The target is a RidA family protein from Pseudomonadota.

Target sequence: MDPQHINPKNLSHRSDVTVWNGVAYVAGIIPPDNSLSIAEQTAEALAIIDGHLAAAGTDKSRLLTALIHMTDVNRDVAEFNAAWSAWLTPGRLPIRTCVQAGLQGSAYFEVTVTAAMPE

Starting minibinder: SLSLLEKIKALRIRELEGQLVVIVTVDDPDFTHEDAEKVASFLKKELSKLTDLVIYVDFINKADMKKNQ

In silico complex, binder last:
Amino acid sequence: MDPQHINPKNLSHRSDVTVWNGVAYVAGIIPPDNSLSIAEQTAEALAIIDGHLAAAGTDKSRLLTALIHMTDVNRDVAEFNAAWSAWLTPGRLPIRTCVQAGLQGSAYFEVTVTAAMPE
Amino acid sequence: SLSLLEKIKALRIRELEGQLVVIVTVDDPDFTHEDAEKVASFLKKELSKLTDLVIYVDFINKADMKKNQ
């Protein structure tokens, strides 16, 4: 059985989601508008993640892992958390790693999640 | 209902990736996920009259701002 690759935009360099062995792997998402507040950027990125999870046939209630890379964790994590915590499903939180890293262009953070597929 | 809508501090609507994204800002430690679902259902119902796009409603609760990981 081959991994499923979901690339509706037909990008030449990545898929939105891959699915293998009951797990959906979502592409790292950088917020599309870095002029917004960190909380608003986070809400927009999370809405894009919702769309990718839905395209795979799953949702955020089934999250397994979250990896967050931020250019300045101390400055930005509190505003990120205001949107992140509101987005999560109570009692069904993923594991989370949030670390400081350099990112492309003017990005402040990137969010990468995995989720379990429904049975 | 009407009292939940009064908790909204800001509302932003954007079209992103072929989806309509609604960002609702509240600042209330007593605003629950159940309250959010009620507000989201209302907004989705009203907005679906205006668009065929899939609608996502996401919340920012400023009461949830925490500096720890």

Every structure and outcome here is computed, and none is measured in an experiment.

The first trial is E17L, at a binder loop glutamate that forms a salt bridge with target K9 and rests against target I48. Predicted binding is far weaker than for the starting design, which remains the baseline. The variant cannot be placed reliably, and losing the charge pair is a likely cause.

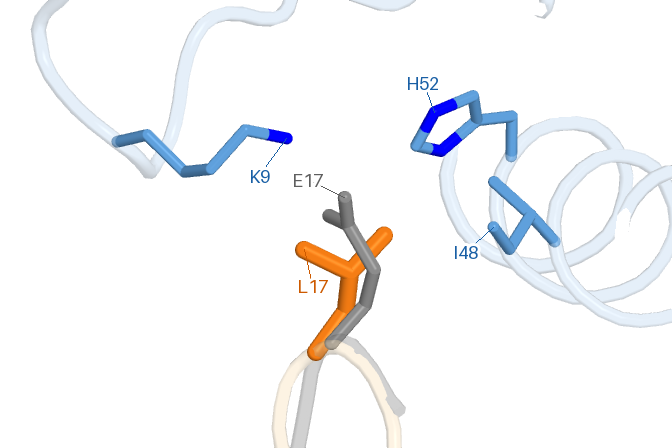
E17L overlaid on the earlier pose near target K9, I48 and H52, with the old side chain gray, the new one orange and target residues blue. Throughout, dashed lines are the polar contacts of just the one model drawn; the text counts only contacts that most of the models share.

Y56L replaces a tyrosine on the binder's third strand that lies against target D50 and G51. Predicted binding is about the same, so the baseline keeps Y56. The leucine contacts target A47 instead, while binder E17 loses touch with target I48, suggesting that gains and losses roughly cancel.

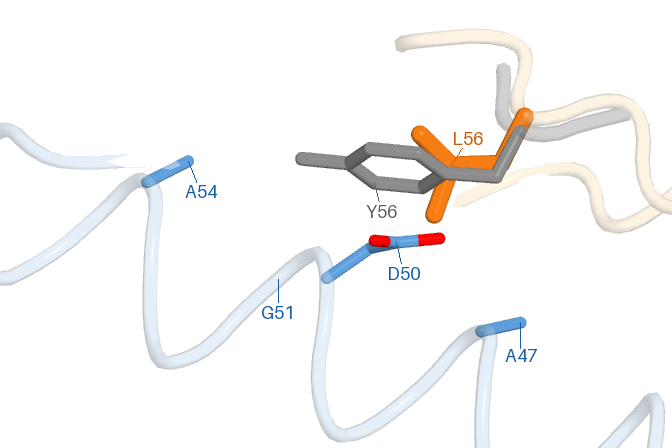
Y56L with target A47, D50, G51 and A54.

F59Y and I60V come together on that strand. Binder F59 only grazes target A82, A83 and A86, whereas I60 nestles among target A39, E40, A43, A82 and A83. The pair is expected to hurt and is dropped. No dependable pose emerges. Valine may underfill the space, or the tyrosine hydroxyl may sit poorly beside alanines.

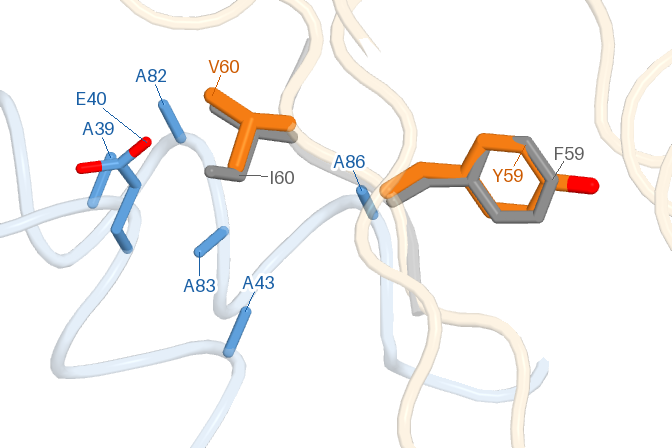
I60V and F59Y with target A39, E40, A43, A82, A83 and A86.

The next trial combines R12H and F59E. Binder R12, on the first strand, leans on target L36, and F59 skims the target's alanines. Together they are predicted to destabilize the complex greatly. With the pose uncertain, either could be responsible: histidine has less reach than arginine, and glutamate brings charge to a nonpolar patch.

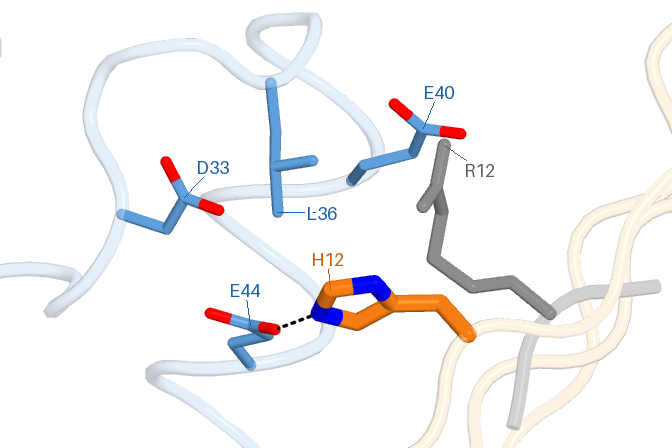
R12H with target D33, L36, E40 and E44.

I23W changes a second-strand binder residue that sits against target A43 and E44. This replacement is expected to hurt badly. No trustworthy arrangement is found, plausibly because an indole ring needs more room than the target helix leaves.

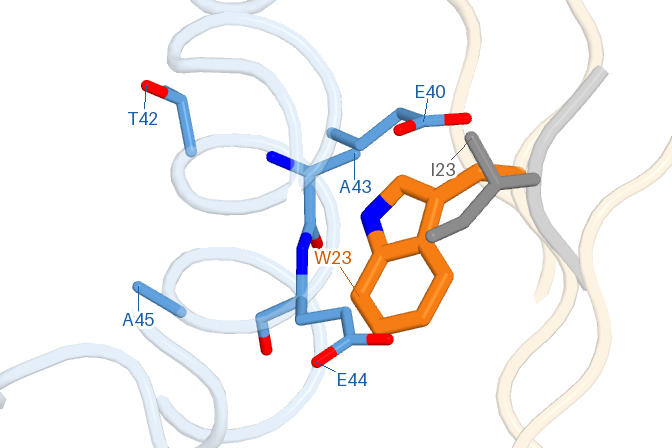
I23W overlaid on the earlier pose near target E40, A43 and E44.

L16A is paired with Y56F. Binder L16, on the first strand, contacts target P32 and E44, while Y56 covers target D50 and G51. Predicted binding is weaker, and the starting design is still the baseline. The new contacts are uncertain. Alanine probably gives up useful packing, though the missing tyrosine hydroxyl could also contribute.

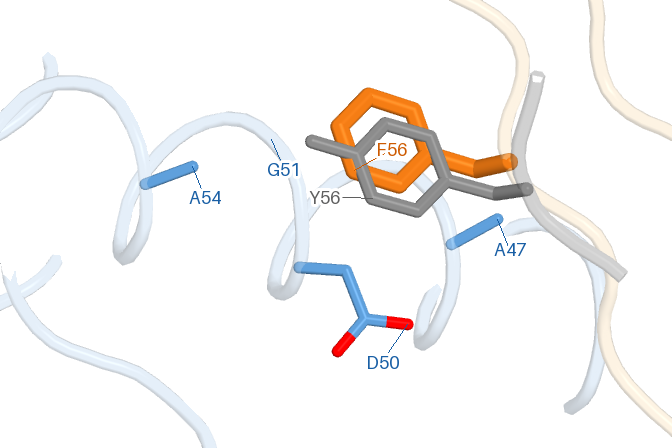
Y56F with target A47, D50, G51 and A54.

R14V replaces a first-strand binder arginine that makes salt bridges with target D33 and E44. It is predicted to stabilize the complex and joins the baseline. The valine only brushes E44, while binder Q69 gains a hydrogen bond from its backbone to target R96. The local contacts do not explain the gain, although valine's preference for strands might steady the binder's sheet.

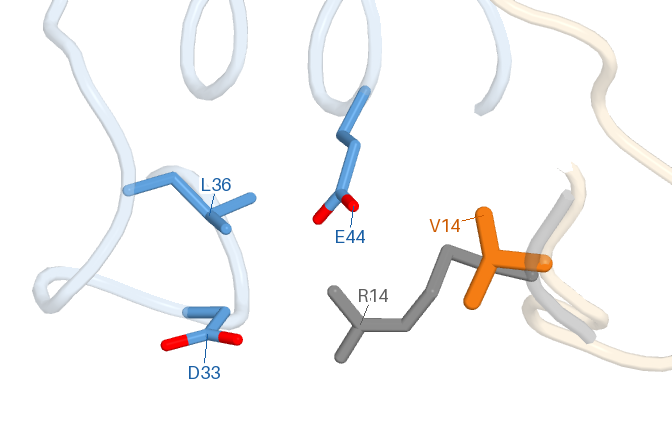
R14V with target D33, L36 and E44.

On this baseline, E17S and I60D alter both the binder's partner for target K9 and the isoleucine lodged between target A43 and A82. Predicted binding is much weaker, and neither is kept. The variant has no reliable pose. A lost salt bridge and a carboxylate among methyl groups are both plausible costs, which this trial cannot separate.

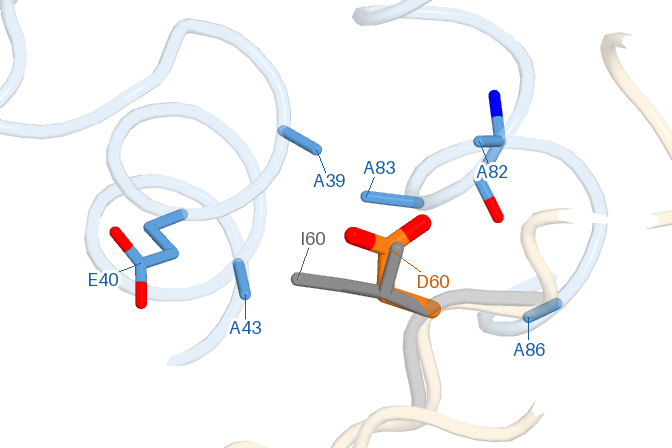
I60D overlaid on the earlier pose near target A39, E40, A43, A82 and A83.

I23K and I60V change two binder isoleucines that both touch target A43, with I23 also meeting target E44. The combination is expected to hurt severely. Its geometry is unresolved. Lysine could in principle pair with E44, but lost nonpolar packing at either position may matter more.

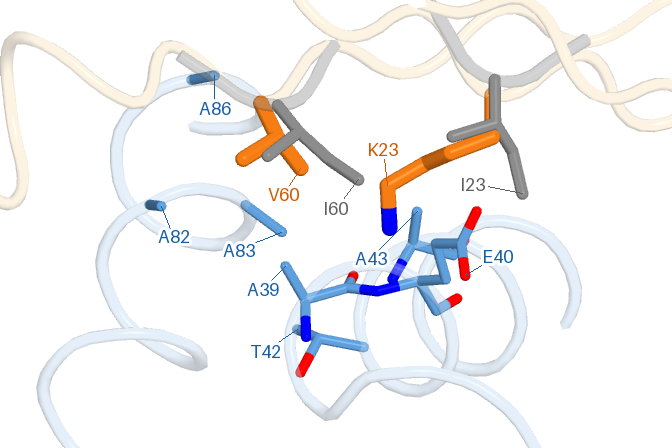
I60V and I23K overlaid on the earlier pose near target A39, E40, A43, A82 and A83.

F59P acts alone on the third-strand phenylalanine at the edge of target A82, A83 and A86. Predicted binding falls sharply. No convincing complex forms in the model. Since F59 makes so little contact, the likelier problem is the binder's fold: proline lacks a backbone NH and tends to disrupt strands.

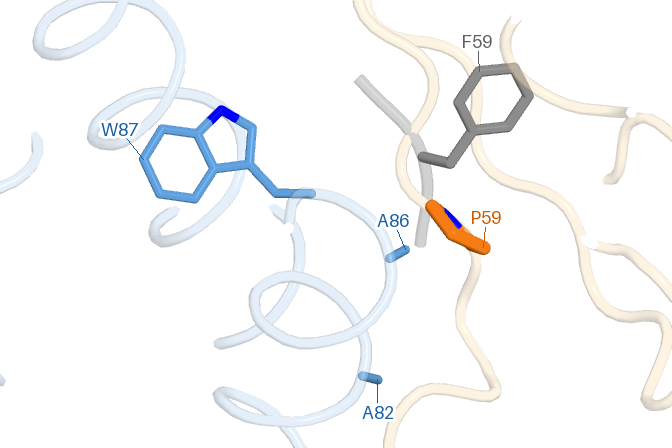
F59P overlaid on the earlier pose near target A82, A86 and W87.

L16M replaces the binder leucine resting on target P32 and E44. It is predicted to destabilize the complex markedly. There are no dependable contacts to explain so large an effect from so mild a change. Perhaps the site needs leucine's branched shape, which would also fit the trial containing L16A.

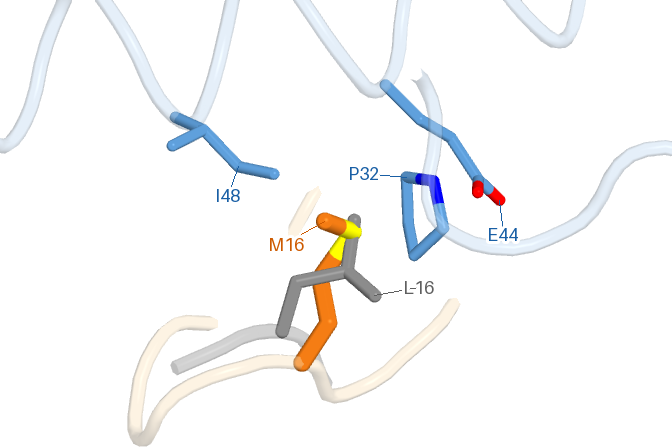
L16M with target P32, E44 and I48.

N68I is in the binder's tail, where the backbone of N68 hydrogen-bonds to target N81. Predicted binding hardly moves, and the baseline stays. Isoleucine keeps that bond, presumably because it does not involve the side chain, although the bond from binder Q69 to target R96 is lost.

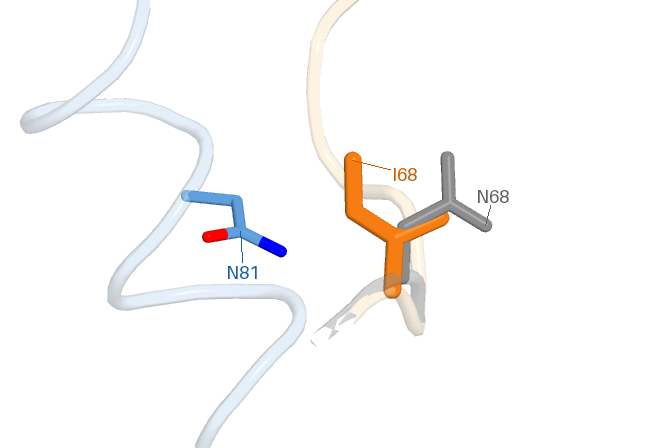
N68I with target N81.

I60L puts an isomer in place of the binder isoleucine surrounded by target A39, E40, A43, A82 and A83. The replacement is expected to hurt greatly. The binder can no longer be positioned with confidence. Since hydrophobicity is similar, this site probably depends on isoleucine's particular shape, consistent with the trials containing valine or aspartate here.

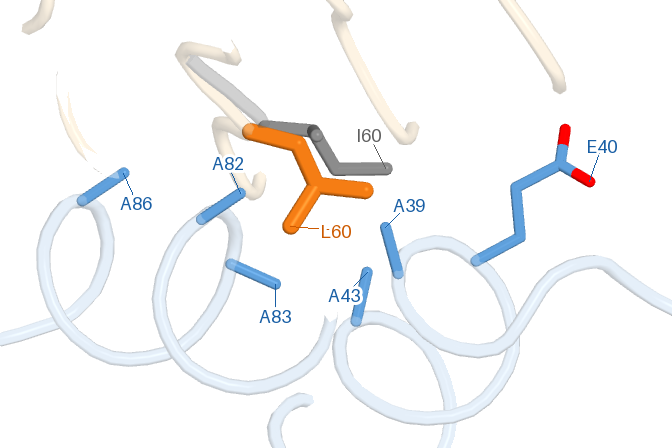
I60L overlaid on the earlier pose near target A39, E40, A43, A82 and A83.

V21F changes the second-strand binder valine that meets target A47. Predicted binding is far weaker. The pose is uncertain, but a phenyl ring may simply be too large for the gap between the binder's sheet and the target helix.

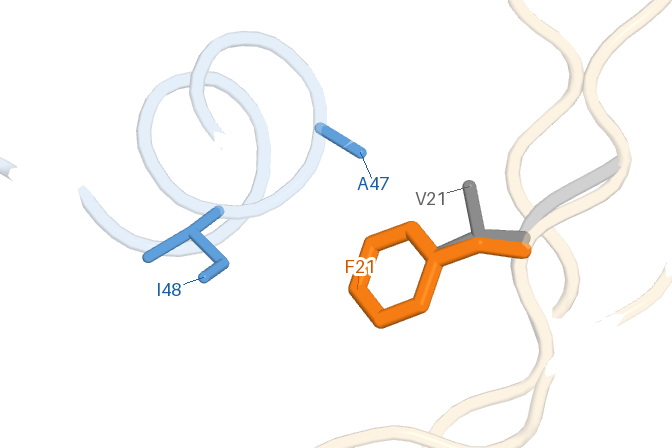
V21F with target A47 and I48.

Q19M and A36Q are tried together. Binder Q19, on the second strand, lightly touches target A47 and G51, while A36, on the binder's second helix, has no consistent target contact. Predicted binding is much stronger, and both enter the baseline. M19 settles against target I48, and Q36 contacts target A86 and hydrogen-bonds to its backbone, though binder I60 loses contact with target A43. The added nonpolar packing, the new hydrogen bond or both may account for the gain.

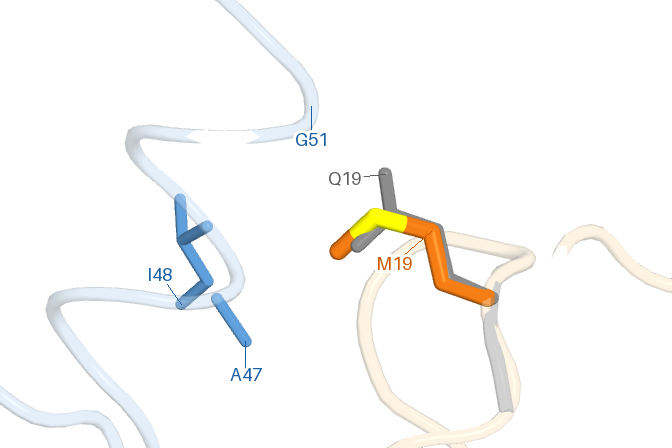
Q19M with target A47, I48 and G51.

D58N replaces a third-strand binder aspartate that hydrogen-bonds to the backbone of target A47 and lies near target D50. It is expected to help and is carried forward. N58 hydrogen-bonds to D50 and to the backbone of target A43, and binder I60 regains its A43 contact. The neutral amide probably removes repulsion between two carboxylates while supplying a hydrogen bond donor of nearly the same size.

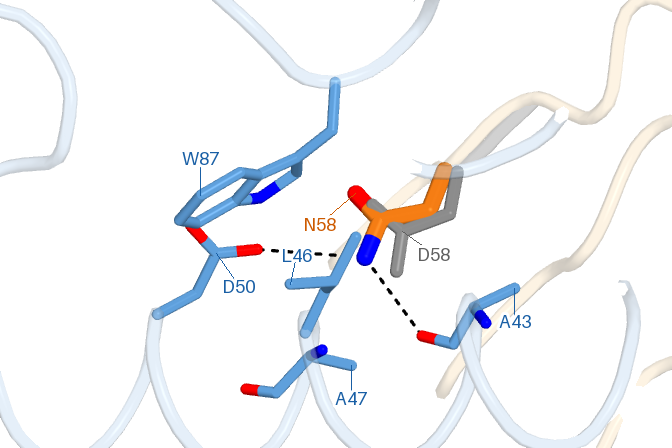
D58N with target A43, L46, A47, D50 and W87.

N68D returns to the binder's tail, where the N68 backbone now bonds to target N81 and R96. Predicted binding is essentially unchanged, so N68 stays. Both bonds survive, though binder K67 loses its bond to the backbone of target N74. As with isoleucine, the side chain's identity seems to matter little.

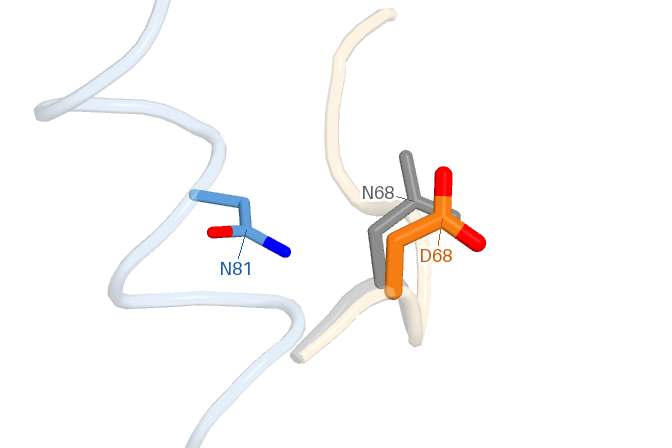
N68D with target N81.

D64S changes a binder loop residue lying against target S85. It is expected neither to help nor to hurt and is not adopted. Serine makes only glancing contact with target N81 and A82, and the bond from binder K67 to target N74 again disappears, suggesting that neither lost contact contributes much.

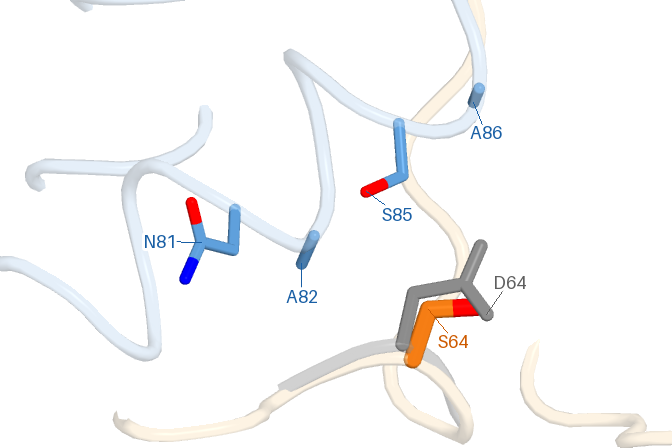
D64S with target N81, A82, S85 and A86.

The best design overall carries R14V, Q19M, A36Q and D58N. Its interface is modelled with confidence, and its predicted binding is far stronger than that of the starting design.

Final sequence: SLSLLEKIKALRIVELEGMLVVIVTVDDPDFTHEDQEKVASFLKKELSKLTDLVIYVNFINKADMKKNQ

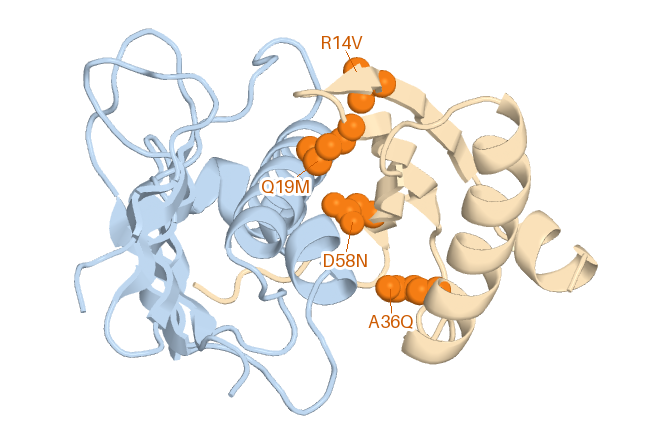
The final complex, with the target pale blue, the binder pale orange and the side chains that differ from the start as orange spheres.

Against this target, the predictions favor a sheet bearing closely fitted aliphatic side chains: binder I60 among the alanines of two target helices, I23 on target A43, V21 on target A47, and L16 on target P32 and E44. Around that core, they favor binder E17 opposite target K9 and a neutral asparagine at binder position 58 beside target D50. They also prefer valine to arginine at binder position 14, despite the lost salt bridges, and favor M19 with Q36 as a pair, of which Q36 on target A86 remains a clear contact in the final model. The binder's tail meets target N81 and R96 through its backbone and tolerates the replacements tried at positions 64 and 68.

In the binder, the predictions argue against large aromatics at 21 and 23, proline at 59, an acid at 58 and loss of the acid at 17. Even conservative replacements such as L16M and I60L are predicted to be costly, so at these positions the shape of the side chain appears to need preserving along with its hydrophobicity.